User: How does this minibinder sit on its target, a DUF4178 domain-containing protein from Pseudomonas?

Target: MSSRHSPSPTRAVLDLQNARSLLGKRLSVLLHDQYYFNDEKNLGDIGSLEWRFGEGEVLSMYLLSDGERVGADLLPSDTPASFEIEPNVTCSWKRENLLAGLSATHLENTKICAVEGVLDSFNGQEPWLAGFRVTFETGDLLIYLNQGDDAVVLINALPPVSIGLETRFVTSI

Starting design: MRRRRRTARPTATIEDNHLIVDATVTDDDGDTTELHFVVVTDADKDDVARVAALSLPSIVRRLRYEDDD

Folding the sequences together gives this model.
């Protein structure tokens, strides 16, 4: 769907605008909601992100329920409550330091110099906001990406390449 | 300006080969909606929990992070 006369900004426009609030800010800590099944960490889905700066400022990033897009807003991440679905069978989320888990704590206390939307398009179809790419003053890149309804983070790496998939990095939509 | 998040307090149980998720979801206008999800599986009862592990992150996102424009 493509419309030049949409009456209001699309969800993706607003999400990218929110994510770009990171520009110029110095990262204090980057937290994420790590999913566990019966105390076993699920490495394929790193959950939602909470970027923290200064005194109480936050930016959350998360996957949208369509299995393809990401979103962002200025509210704190709200870690899901644990479920006990049968006796002794628990699904839980724990808030953890993402950069520590990725051996990338050198990015703490650094400034963010660029924030871009990751726009994917398949076979020329309408593009979707699949992720955010964040550039730090160190030159490092972090991509938060919806990859097949799994939340992944890539440090200094490009999204996977697939036949028919085109990826662009944009500052506005 | 409407928020894109909802407050949810879900519960989940397994009955036979089904994962049942119930939630009361409150939007930022204070309106509540009751949601009922059923994931049907062909797995036996011992495997339903493993199947539930695959589905719950997506179900929780659906309860909290709307995708409509």
């Amino acid at each position: 769907m493509s419309s030049r006369h949409s009456p209001s900004p699309t969800r993706a426009v607003l999400d990218l605008q929110n994510a770009r609030s990171l520009l110029g800010k110095r990262l204090s800590v980057l937290l994420h909601d790590q999913y566990y099944f019966n105390d076993e960490k699920n490495l394929g889905d790193i959950g939602s992100l909470e970027w923290r700066f200064g005194e109480g400022e936050v930016l959350s990033m998360y996957l949208l329920s369509d299995g393809e897009r990401v979103g962002a807003d200025l509210l704190p991440s709200d870690t899901p409550a644990s479920f006990e679905i049968e006796p002794n069978v628990t699904c839980s989320w724990k808030r953890e330091n993402l950069l520590a888990g990725l051996s990338a704590t050198h990015l703490e206390n650094t400034k963010i110099c660029a924030v871009e939307g990751v726009l994917d398009s398949f076979n020329g179809q309408e593009p979707w906001l699949a992720g955010f790419r964040v550039t730090f003053e160190t030159g490092d890149l972090l991509i938060y990406l919806n990859q097949g309804d799994d939340a992944v983070v890539l440090i200094n790496a490009l999204p996977p390449v697939s036949i028919g998939l085109e990826t662009r990095f944009v500052t506005s939509i | 300006m409407r928020r894109r998040r909802r407050t949810a307090r879900p519960t989940a149980t397994i009955e036979d080969n089904h994962l049942i998720v119930d939630a009361t979801v409150t939007d930022d206008d204070g309106d509540t909606t009751e949601l009922h999800f059923v994931v049907v599986t062909d797995a036996d009862k011992d495997d339903v929990a493993r199947v539930a592990a695959l589905s719950l992150p997506s179900i929780v996102r659906r309860l909290r992070y709307e995708d409509d424009d």

Model: Its helix lies against target Y35, F83 and W93, while binder R5, R61 and R64 form salt bridges with target aspartates. The structures are modelled and the binding effects computed from them, not measured. Each design is compared with the template, the best so far.

User: What does A53I+S58G do?

Model: Computed binding goes down sharply, and no reliable pose emerges. In the template, helix residue A53 touches target F37 and S58 hydrogen-bonds to target D149. Isoleucine may crowd the site, and glycine lacks serine's hydroxyl, but their effects cannot be separated.

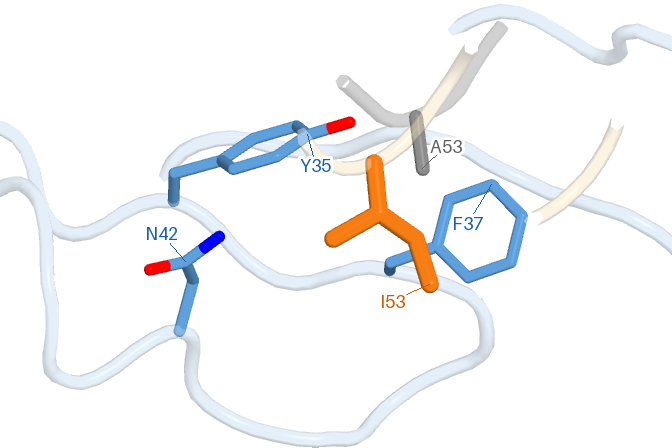
A53I beside target Y35, F37 and N42, with the old side chain gray, the new one orange and target residues blue. Each close-up shows one of several predicted models, with close polar atoms joined by dashes; only those that persist from model to model count as bonds in the text.

User: And L19H+Y65S?

Model: The predicted loss is large, with the binder's placement uncertain. Strand residue L19 has no steady contact, whereas loop residue Y65 rests against target Y62, so losing that aromatic packing is a plausible cause.

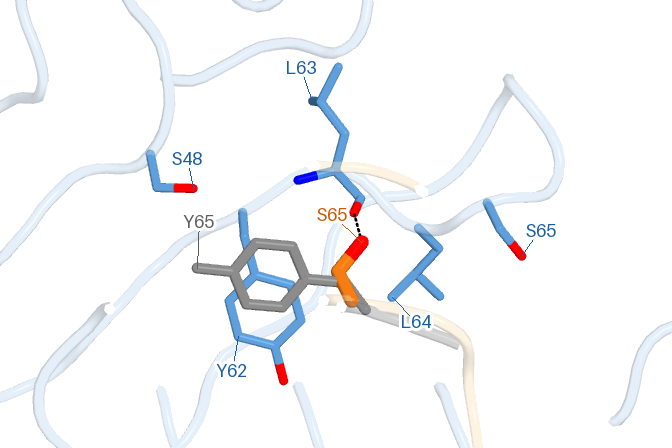
Y65S near target Y62, L63, L64 and S65.

User: What about R2Q+L56M?

Model: The predicted effect is positive, making this the template. Loop residue Q2 grazes target L14. In the helix, M56 keeps target F83 and trades C91 for W93, while binder R9 gains a salt bridge to target D78. Flexible methionine may fit the aromatic rings better, though neither substitution is tested alone.

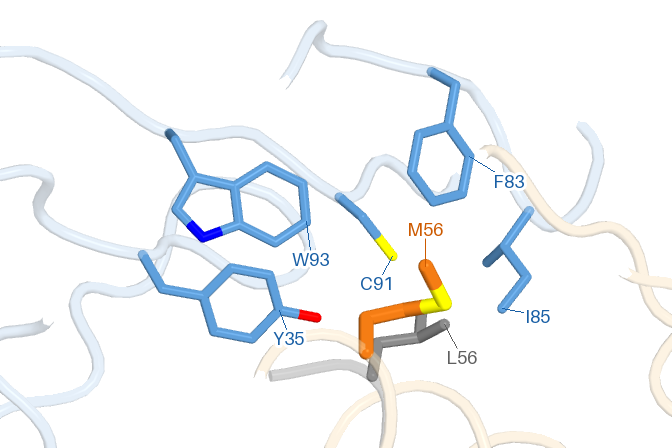
L56M among target Y35, F83, C91 and W93.

User: How does R9S+R64S fare?

Model: It is predicted to impair binding. Strand residue R9 and helix residue R64 both pair with target D78. The serines, short and neutral, make no steady contact, which probably explains the loss.

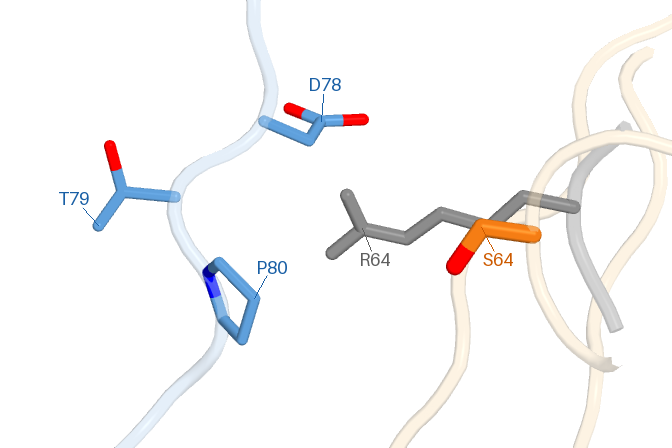
R64S beside target D78, T79 and P80.

User: What happens with P57L+Y65I?

Model: The predicted effect is strongly negative, with no dependable pose. In the template, helix residue P57 meets target Y35, and Y65 lies against target Y62 and L64 while pairing backbones with target S65. The replacements remain hydrophobic, suggesting that shape matters at one or both sites.

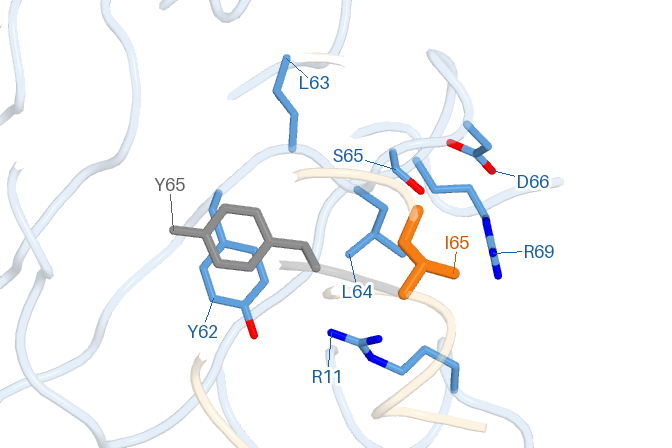
Y65I, overlaid on the template's pose, near target Y62, L64 and S65.

User: And M56A+R64K?

Model: Computed binding goes down. A56 touches target Y35, C91 and W93 but loses F83. K64 still hydrogen-bonds to the backbone of target D78, yet both it and binder R9 lack the earlier salt bridges. Shorter reach may matter at either substituted position.

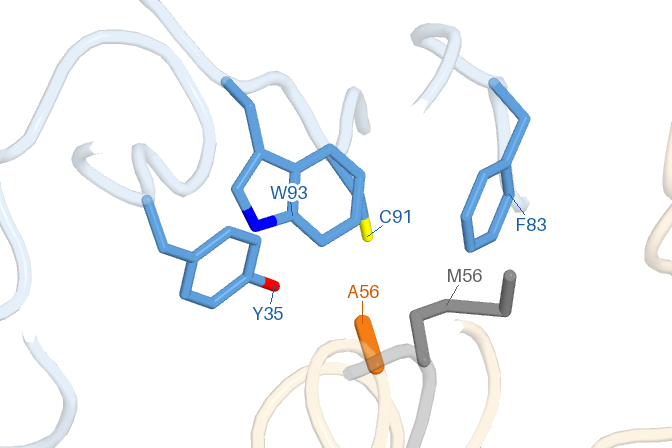
M56A among target Y35, F83, C91 and W93.

User: What does A53G+E66P give?

Model: A predicted gain, and both substitutions are carried forward. G53 and loop residue P66 keep their backbone hydrogen bonds to target Y35 and R11 respectively, and binder D67 adds one to target S65. Glycine may let the helix settle closer, or proline may steady the loop.

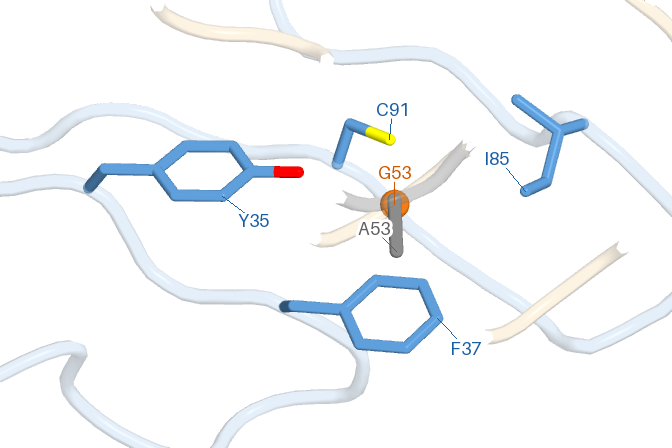
A53G near target Y35, F37, I85 and C91.

User: How about R4K+R64L?

Model: The predicted effect is negative. Loop residue 4 gives up only a glancing contact with target R11, but L64 loses target D78 and P80. The binder shifts, and R5 loses its salt bridge to target D73. Leucine seems a poor match for this acidic site.

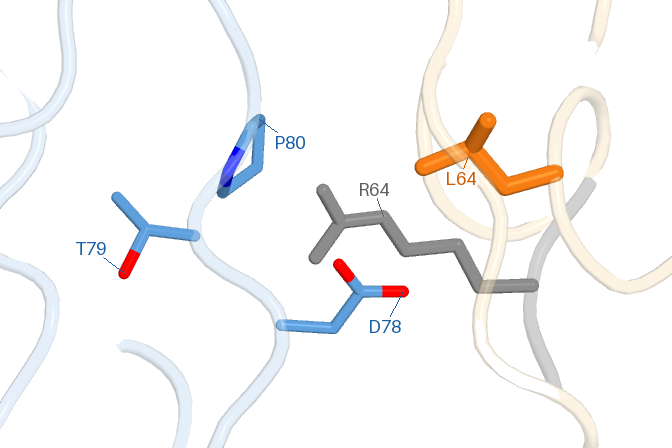
R64L beside target D78, T79 and P80.

User: And R4K+R5K+R61K?

Model: Computed binding goes far down despite the conserved charge. K4 makes no steady contact. Loop residue K5 keeps target D73 but loses the hydrogen bonds to target S60 and P76, while helix residue K61 keeps target D149 but loses D45. Arginine's broad guanidinium group probably bridges partners that lysine cannot reach together.

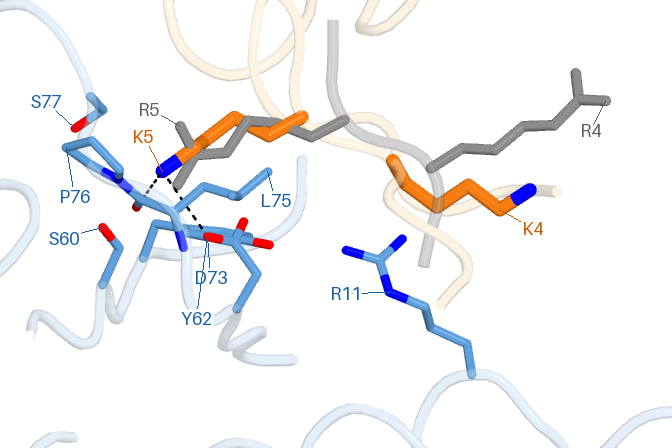
R5K and R4K near target R11, S60, D73, L75 and P76.

User: What about R5K+R64V?

Model: This brings a large predicted loss. K5 again pairs with target D73 but misses S60, and V64 lets go of target D78 and P80. Weakening separate anchors together may explain the size.

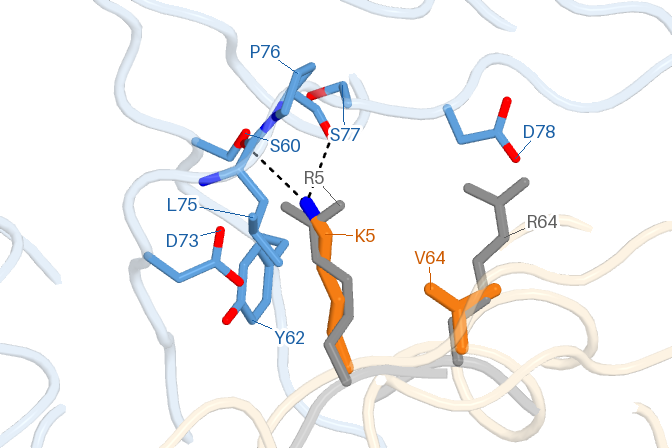
R5K and R64V near target S60, D73, L75 and D78.

User: What does A8L+L19Y do?

Model: These strand substitutions are predicted to impair binding. L8 gains a backbone hydrogen bond with target A81, and Y19 loses a faint contact with target I85. Meanwhile binder R5 leaves target S60 and D73 for D78, which may outweigh the new bond.

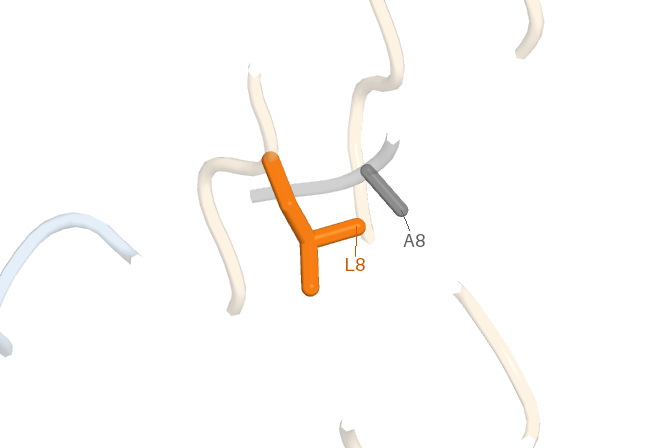
A8L, with no target residue close enough to draw.

User: And P10V+D44P+D67Y?

Model: Computed binding goes up, and this becomes the template. Strand position 10 still only brushes target F83, and loop position 44 has no steady contact. Y67 removes a negative charge beside target D66, packs against target R11, L64, D66 and R69, and hydrogen-bonds to R69. That looks favorable, but this design cannot assign the credit.

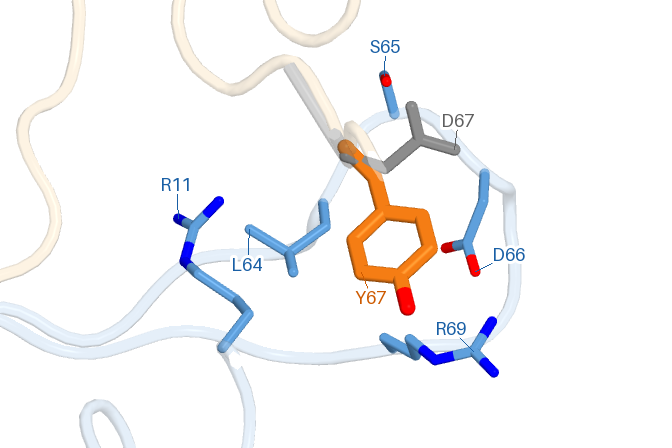
D67Y among target R11, L64, S65, D66 and R69.

User: How does R4K+D69Q compare?

Model: Predicted binding is about unchanged, so the template stays. Neither loop position holds the target steadily before or after.

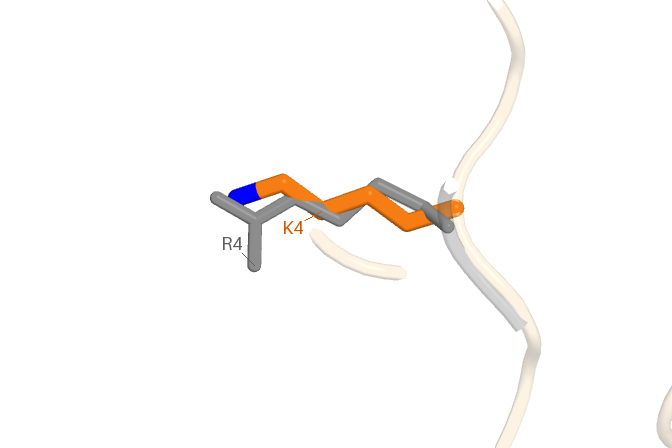
R4K, with no target residue near enough to show.

User: What about V60M+D69Q?

Model: The predicted effect is neutral, and neither is kept. Helix residue M60 adds target P80 to its contact with W93, while Q69 stays free. Binder T11 and L19 lose their packing on target F83 and I85, so gains and losses may cancel.

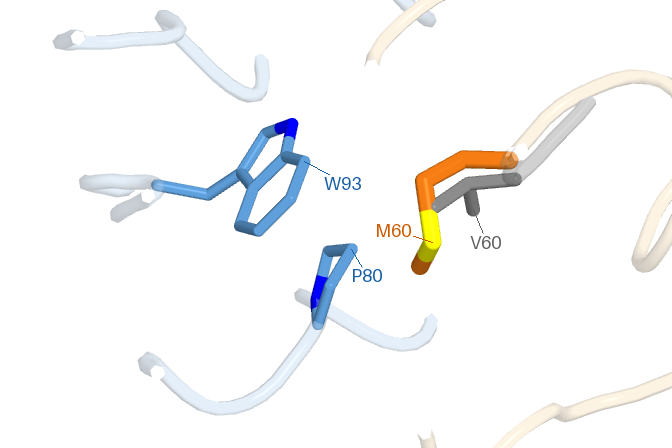
V60M beside target P80 and W93.

User: And P57D+P66S?

Model: The predicted loss is large. S66 keeps the backbone bond to target R11. D57 still touches target Y35 and hydrogen-bonds to W93, but brings a negative charge close to target D45. Repulsion is a likely cause, perhaps alongside the lost rigidity of the prolines.

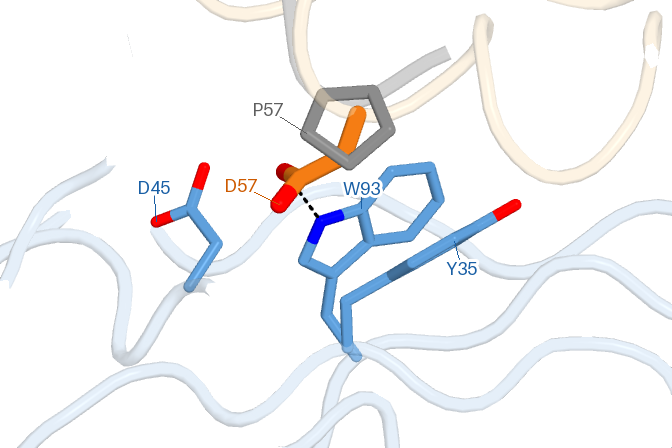
P57D near target Y35, D45 and W93.

User: What does Y67A+D69Q do?

Model: Computed binding holds about level, and the template stands. A67 loses much of tyrosine's packing but makes backbone bonds to target S65 and R69, while Q69 grazes target R11. The ring therefore seems dispensable, and the earlier gain may owe more to removing aspartate or to the accompanying substitutions.

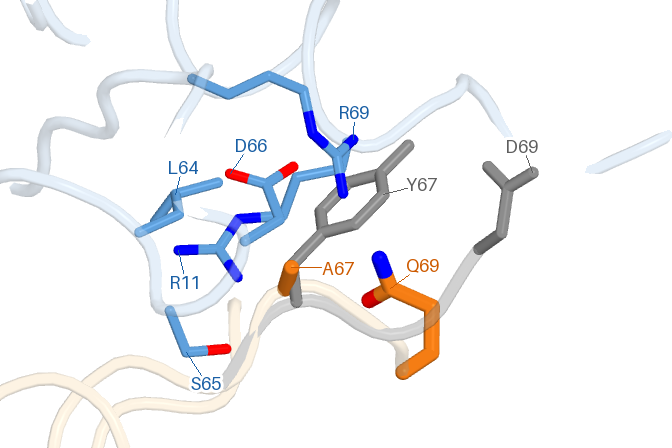
Y67A and D69Q near target R11, S65, D66 and R69.

User: Which design is best overall?

Model: The one carrying R2Q+P10V+D44P+A53G+L56M+E66P+D67Y, which shows a large predicted gain over the start and a confidently modelled interface.

Final design: MQRRRRTARVTATIEDNHLIVDATVTDDDGDTTELHFVVVTDAPKDDVARVAGLSMPSIVRRLRYPYDD

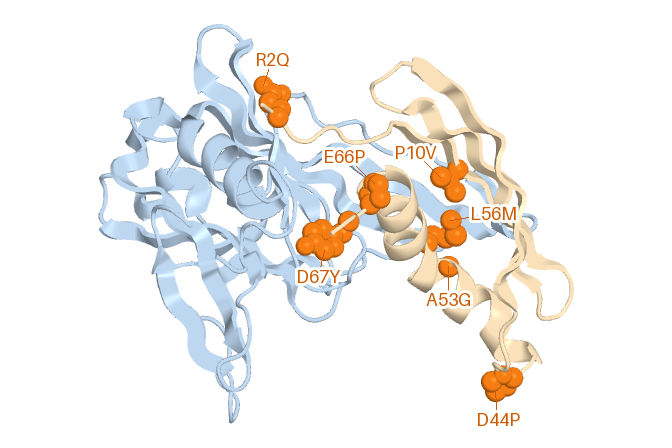
The final complex, target pale blue and binder pale orange, with side chains that differ from the start as orange spheres.

User: What does this target want from a binder?

Model: The predictions favor arginine at binder position 5 for target S60 and D73, at 61 for target D45 and D149, and at 64 for target D78. Along the helix they favor a tiny residue at 53 and proline at 57 against target Y35, serine at 58 for target D149, and hydrophobic side chains at 56 and 60 against target F83 and W93. Binder I14 and Y65 pair backbones with target I85 and S65, and the favored tail has tyrosine at 65, proline at 66 and an uncharged residue at 67.

Because substitutions come in groups, these preferences are inferences. They argue against replacing the anchoring arginines, even with lysine, adding bulk at 53, removing the ring at 65, or placing acidic side chains near target D45 and D66.